# A nanobody against a Moabitevirus baseplate wedge subunit

The target, a baseplate wedge subunit from Moabitevirus or one domain of it: MATNLIDAMNNPGQPEYYSRGFYNIVEDHLQWLQDPINSNMYKVSGMEAHRYYGRFYAYLRDVVGANKPEYYYTILRVNNMTSPMQFDENWHEVLIPKDGKIDTLMEKYLAFKAG

The starting nanobody: EVQLVESGGGLVQAGGSLRLFCAASGFSYGGPPMAWLRQAPGKRREWVADIYRNGAANYADSVKDRFTISRDNAKNTVSLQMNSLKPEDTAIYFCARAALIDPDLDPTDPDVYDYWGQGTQVTVSS

Predicted starting complex, target first:
């Protein structure tokens, strides 16, 4: 009955990553996240794009190894997508923020919120 | 903190076998290729093998058919099974992670790796 609910509850991450306030910080800092200093460019093979057609979050989980679902919307926006269903065979490259960079924005959000 | 920790090194007779392990922790993403490199005394570091997240593996000609790299994505570990060991396999073996998922990656270029372990010694005696 509740396998998907239990899975979501087990590993959701810090709830502030899903907040409107944090997403506003992400939108204000997209260019910073997209800079090569802060993101790596990953090539997407034609086979991967076809296999994961319309399933960008599954691509992130299975290929990139992004096991923190609280990052997924931010990564979506870094790639200028508004829906994971937009992922298709025309996506030859994806940007993936480097370790800790999304968390840096969370730290900024929490500091701003406190002040 | 990001860490790669090698283990399993030691002294072994020629013709013997040894299995190295690399435990990875602190990464936000587990998808980039992982590699084993080695450095013999007085020589430059040389690429041995790499493995992509999907299990695709590549090997240096000098170890092909004797070494097997494998990856456990659930445990964030990479291992290197080394069979039919020769004295020329004597080296410090390093685990490393590539910065990119890229089929055109040049594994012999040390700049493609953004994290390194401290190394584990393998000594193969006659």
């Amino acid at each position: 009955m509740a396998t998907n609910l239990i899975d979501a509850m087990n590993n959701p991450g810090q709830p502030e990553y899903y907040s409107r306030g944090f997403y506003n910080i992400v939108e204000d800092h997209l260019q910073w996240l997209q800079d090569p200093i802060n993101s790596n460019m990953y090539k997407v093979s034609g086979m991967e794009a076809h296999r994961y057609y319309g399933r960008f979050y599954a691509y992130l989980r299975d290929v990139v190894g992004a096991n923190k679902p609280e990052y997924y919307y931010t990564i979506l926006r870094v790639n200028n997508m508004t829906s994971p269903m937009q992922f298709d065979e025309n996506w030859h490259e994806v940007l993936i923020p480097k370790d800790g960079k999304i968390d840096t924005l969370m730290e900024k959000y929490l500091a701003f919120k406190a002040g | 903190e990001v860490q790669l920790v090698e283990s399993g090194g030691g002294l072994v007779q020629a013709g013997g076998s040894l299995r190295l392990f690399c435990a990875a922790s602190g990464f936000s993403y587990g998808g980039p290729p992982m590699a084993w490199l080695r450095q013999a005394p007085g020589k430059r570091r040389e690429w041995v093998a790499d493995i992509y997240r999907n299990g695709a593996a590549n090997y240096a000609d000098s170890v092909k058919d004797r070494f097997t790299i494998s990856r456990d994505n659930a445990k964030n570990t990479v291992s290197l099974q080394m069979n039919s060991l020769k004295p020329e396999d004597t080296a410090i073996y390093f685990c490393a992670r590539a910065a990119l998922i890229d089929p055109d990656l040049d594994p012999t270029d040390p700049d493609v790796y953004d994290y390194w372990g401290q190394g584990t010694q393998v000594t193969v005696s006659s």

The site combined strand residues of the target (Asn40 to Lys43, Ile96 and Pro97), the end of a helix (Asp62 to Val64) and loop residues including Gly65, Ala66 and Asp99. The nanobody's CDR1 loop reached from Val64 to Asp99, CDR2 met the helix, and CDR3 lay along the Asn40 strand. Numbering is sequential along each chain and follows no antibody scheme. All structures and binding changes were computed, not measured.

## CDR1 and the end of the helix

Round 1, Tyr29→Val/Arg53→Lys, brought a steep decline in predicted affinity from the starting design. The binder's Tyr29 had rested against target Val64, Ala66, Ile96 and Pro97 and hydrogen-bonded to the Pro97 backbone, while its Arg53 had leaned on target Val63. The variant could not be placed reliably. Valine lacks tyrosine's reach and hydroxyl, a plausible cause, although the two edits were not separated.

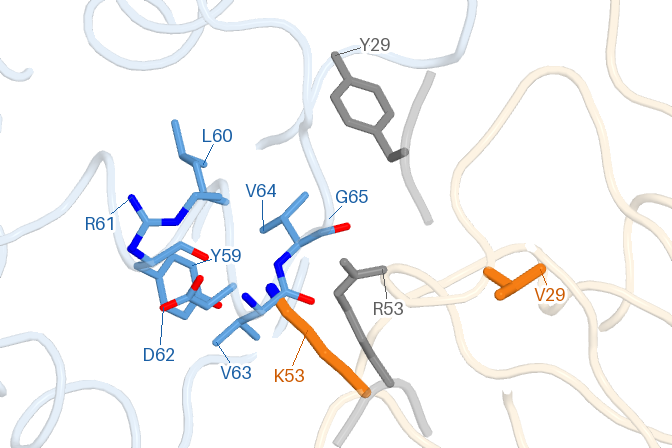
Tyr29→Val/Arg53→Lys laid onto the earlier pose beside target Tyr59 to Gly65, with old side chains gray, new ones orange and target residues blue. Dashes in these pictures mark polar contacts in a single prediction; the text counts only contacts that most of the models share.

In round 2, the Phe27→Asn/Gly31→Lys variant was predicted to bind far worse, and its pose was uncertain. The binder's Phe27 had only grazed target Asp99, but its Gly31 had shared a backbone hydrogen bond with target Val64. Glycine allows backbone angles that lysine resists, so the loop may have been distorted, though either edit could have been responsible.

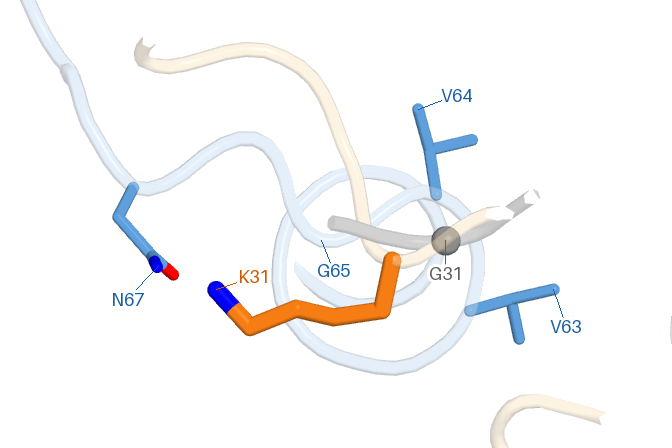
Gly31→Lys laid onto the earlier pose near target Val63, Val64, Gly65 and Asn67.

## CDR3 at the strand, CDR2 at the helix

In round 3, Ala99→Tyr sharply reduced modelled engagement. The alanine's backbone had hydrogen-bonded to target Asn40, and with tyrosine no dependable pose emerged. The large ring may have been hard for CDR3 to accommodate.

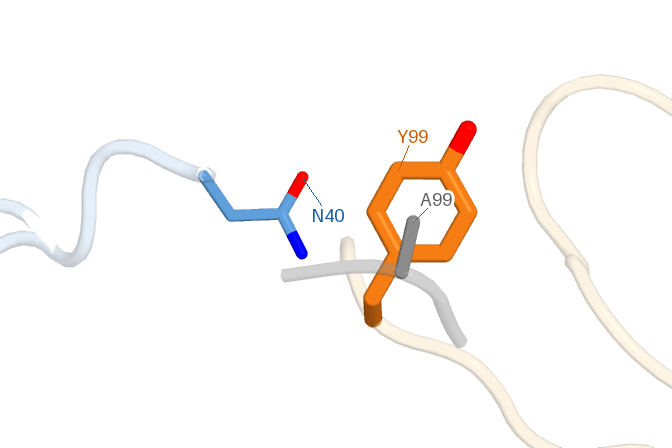
Ala99→Tyr laid onto the earlier pose beside target Asn40.

Round 4, Arg53→Tyr, improved predicted affinity over the starting design, and this variant became the current lead. Where arginine had touched target Val63, tyrosine lay against Asp62 and Gly65. A flat ring may suit the backbone that a glycine leaves exposed at a helix end. The gain came despite the loss of a salt bridge between binder Arg97 and target Asp99.

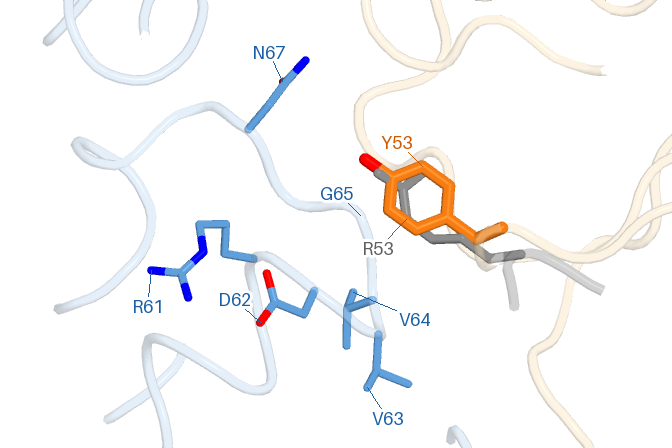
Arg53→Tyr beside target Arg61 to Gly65 and Asn67.

## Polar contacts at Lys43, Gly65 and Asp99 of the target

The Asp102→Gln variant of round 5 was expected to bind far worse than the current lead. The aspartate had nestled against target Lys43 and formed a salt bridge with it. Neutral glutamine cannot supply that charge pairing, which may explain why no clear binding mode remained.

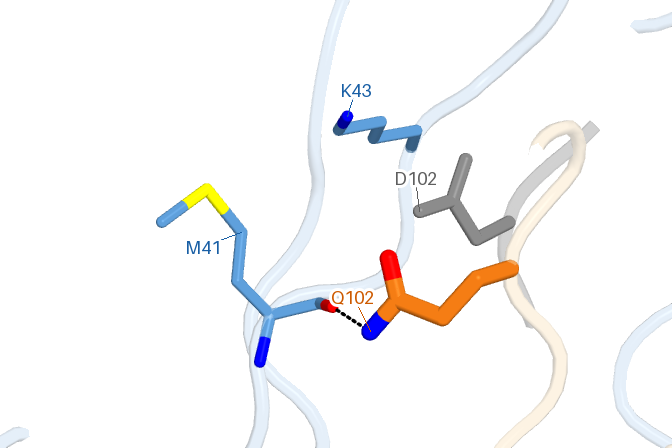
Asp102→Gln near target Met41 and Lys43.

In round 6, Phe27→Tyr/Gly30→Asn greatly reduced predicted engagement and left the pose unresolved. The binder's Gly30 had bonded backbone to backbone with target Gly65, whereas its Phe27 was peripheral. A side chain at so close an approach might have disrupted the bond, but the glycine edit was never tested alone.

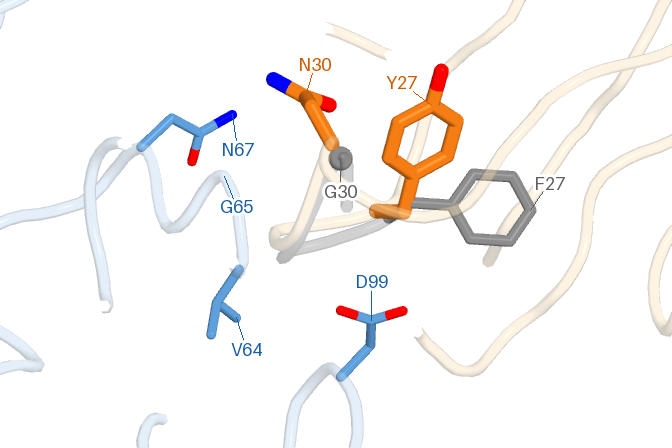
Phe27→Tyr/Gly30→Asn near target Val64, Gly65, Asn67 and Asp99.

Round 7, Ser28→Thr/Ile101→Glu, caused a large decline in computed affinity, again without a trustworthy pose. The serine had sat against target Asp99, hydrogen-bonding through both backbone and side chain. The isoleucine had covered target Tyr42, Val63 and Val64 and shared a backbone hydrogen bond with Lys43. A charge on that largely nonpolar patch was probably costly, though threonine's extra methyl group may also have interfered.

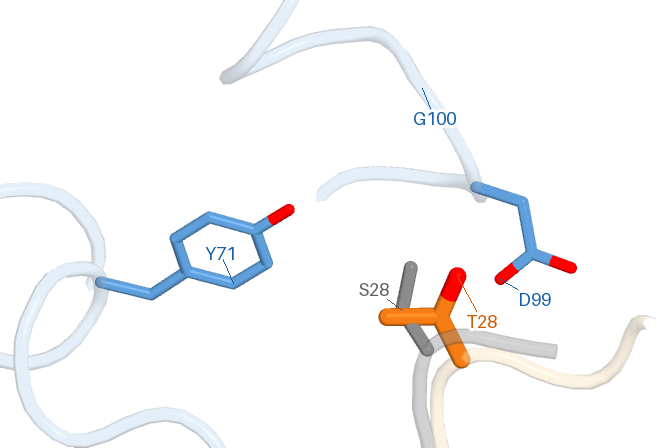
Ser28→Thr near target Tyr71, Asp99 and Gly100.

## CDR3 around target Tyr42

In round 8, the Ile101→Trp variant was predicted to bind worse. Tryptophan only brushed target Tyr42 and Lys43, giving up isoleucine's packing and backbone bond, and the binder's neighbouring Leu100 lost its contact with Tyr42. The bulky indole apparently held the loop away from the strand.

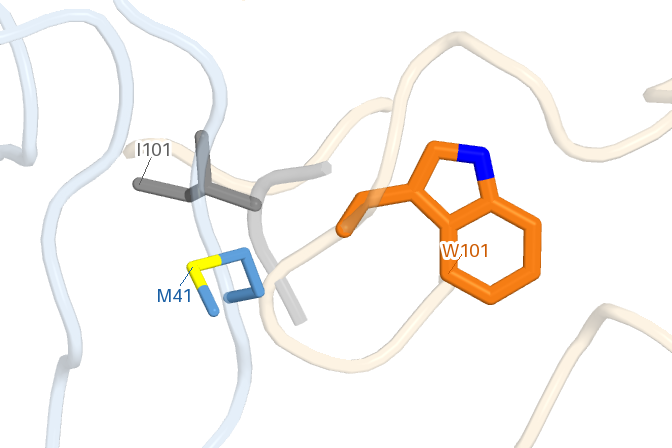
Ile101→Trp near target Met41, with the old binder laid onto the new pose.

In round 9, Phe27→Asn/Asp102→Asn left modelled engagement far below that of the current lead, with no settled pose. Asparagine is close to aspartate in shape but cannot form the salt bridge to target Lys43. This agreed with round 5 in suggesting that the charge mattered, although losing the binder's Phe27 ring could also have contributed.

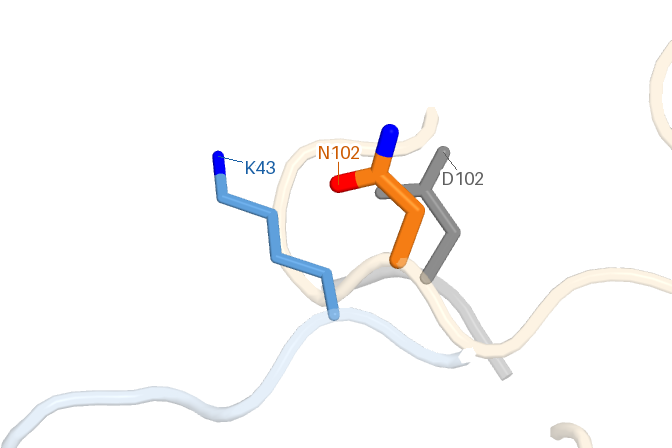
Asp102→Asn beside target Lys43.

Round 10, Ile101→Phe, lowered predicted affinity. Phenylalanine kept the contacts with target Tyr42 and Val63 but lost Val64 and the backbone bond to Lys43. Taken with the tryptophan result, this implied that hydrophobicity was not enough, and that a compact side chain let the two backbones meet.

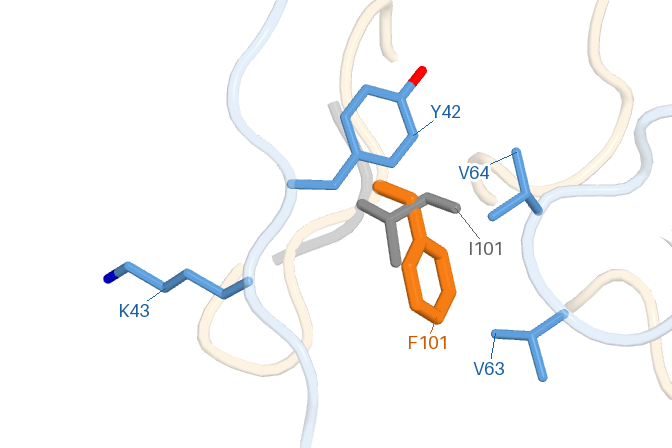
Ile101→Phe among target Tyr42, Lys43, Val63 and Val64.

The Leu100→Ile variant of round 11 was predicted to bind far better and became the current lead, retaining Tyr53. Both isomers lay against target Asn40 and Tyr42. Elsewhere, binder Tyr29 regained packing against target Pro97, while binder Ile101 lost touch with target Val64. Isoleucine branches nearer the backbone and favors extended conformations, so it may have steadied CDR3 along the strand, but the contacts alone did not explain so large a gain.

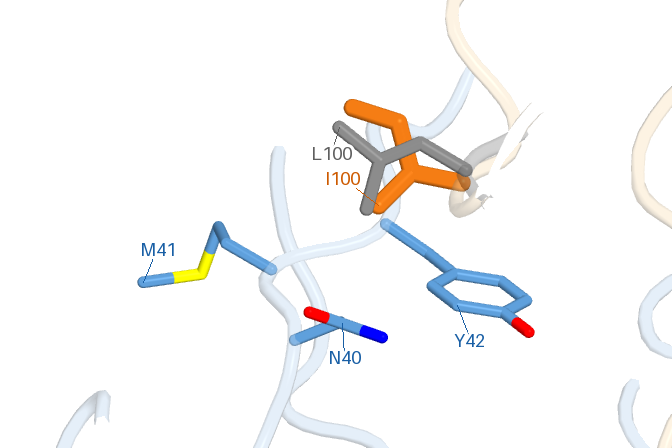
Leu100→Ile beside target Asn40, Met41 and Tyr42.

## The patch at target Pro97 and the interface margins

In round 12, Tyr29→Asn severely reduced predicted engagement, and the binder had no well-defined position. Small, polar asparagine presumably could not replace a ring spanning target Val64, Ala66, Ile96 and Pro97, nor reach the Pro97 backbone.

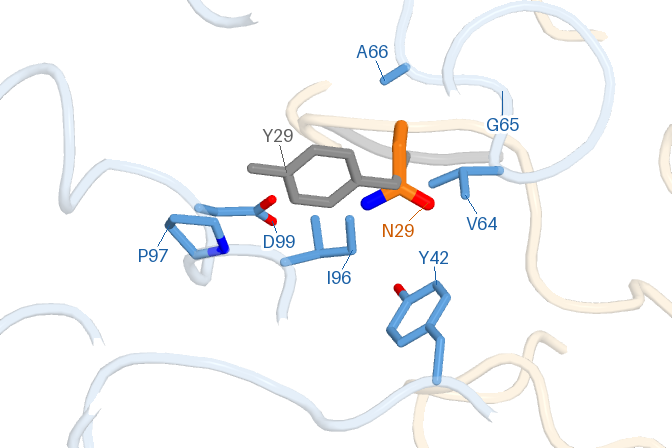
Tyr29→Asn among target residues including Val64, Ala66, Ile96 and Pro97.

Round 13, Tyr52→Arg/Pro107→Tyr, improved computed affinity, and both edits were carried into the current lead. Neither position made a persistent contact with the target before or after, so the contacts offered no explanation. An effect on loop shape or overall charge was possible, but neither edit could be credited individually.

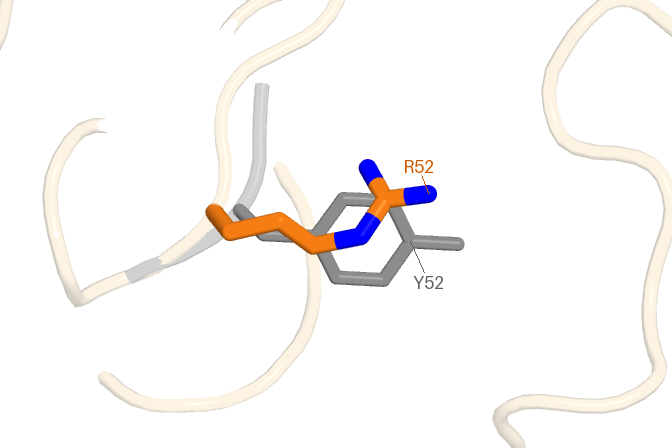
Tyr52→Arg, with no target residue close enough to be drawn.

In round 14, the Tyr29→Leu variant was expected to bind far worse and yielded no reliable pose. Leucine preserved nonpolar character, but not the ring that had covered the patch or the hydroxyl suited to the target's Pro97 backbone. With valine and asparagine also faring badly, the position appeared to need tyrosine's shape, its hydrogen bond, or both.

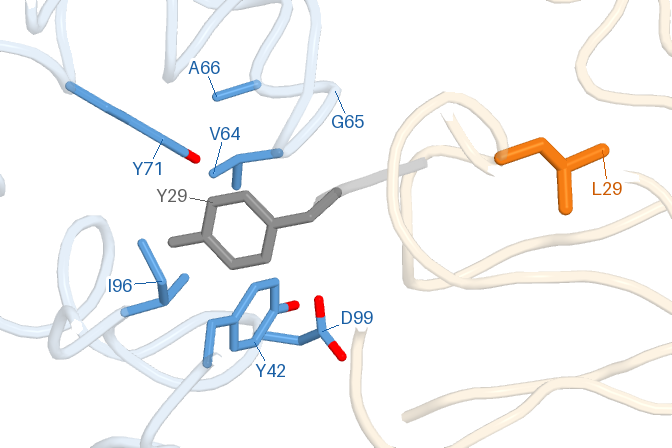
Tyr29→Leu laid onto the earlier pose near target residues including Tyr42, Val64, Ala66 and Ile96.

In round 15, Ala99→Tyr, now made on the current lead, markedly reduced modelled engagement. Alanine and tyrosine alike only skimmed target Asn40 and Tyr42, so the contacts did not account for the large loss. Its recurrence in two backgrounds suggested that the loop itself tolerated the ring poorly.

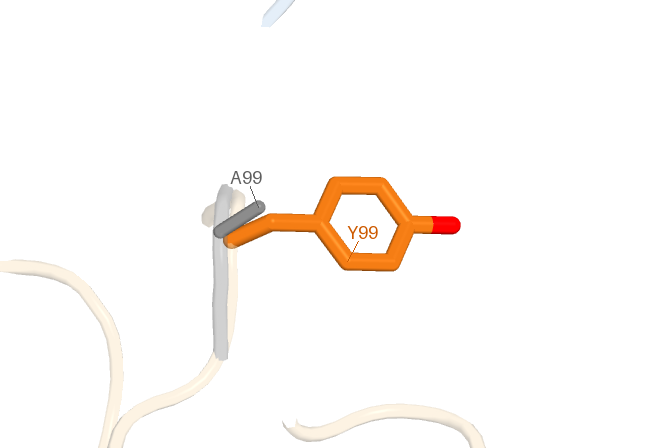
Ala99→Tyr, with no target residue near enough to be shown.

## The interface as a whole

The best design was that of round 13, carrying Tyr52→Arg/Arg53→Tyr/Leu100→Ile/Pro107→Tyr. It was predicted to bind far better than the start, and its interface was modelled with confidence.

Its sequence: EVQLVESGGGLVQAGGSLRLFCAASGFSYGGPPMAWLRQAPGKRREWVADIRYNGAANYADSVKDRFTISRDNAKNTVSLQMNSLKPEDTAIYFCARAAIIDPDLDYTDPDVYDYWGQGTQVTVSS

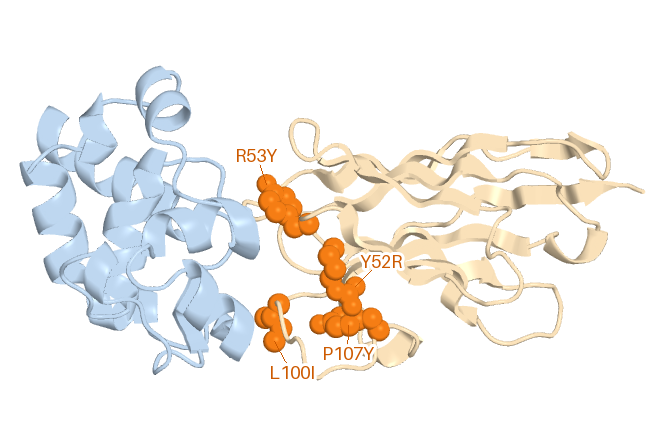
The whole final complex, with the target pale blue, the binder pale orange and side chains that differ from the start as orange spheres.

In CDR1, the predictions favored tyrosine at position 29, covering target Val64, Ala66, Ile96 and Pro97. Around it, binder Ser28 bonded to target Asp99, and Gly30 and Gly31 paired with the target backbone at Gly65 and Val64, although these three binder residues were changed only alongside other edits. In CDR2, tyrosine was preferred to arginine at position 53, against the helix end. In CDR3, the predictions favored isoleucines at 100 and 101 against target Tyr42, and a negatively charged aspartate at 102 opposite target Lys43. The binder's Arg52 and Tyr107 were favored as a pair, without steady contacts.

The changes to avoid, by the same predictions, were smaller side chains at binder position 29, tyrosine at 99, aromatic rings at 101 and neutral amides at 102. With less certainty, they also counted against a charge at 101, replacement of Phe27, and side chains at 30 or 31, where the two backbones met.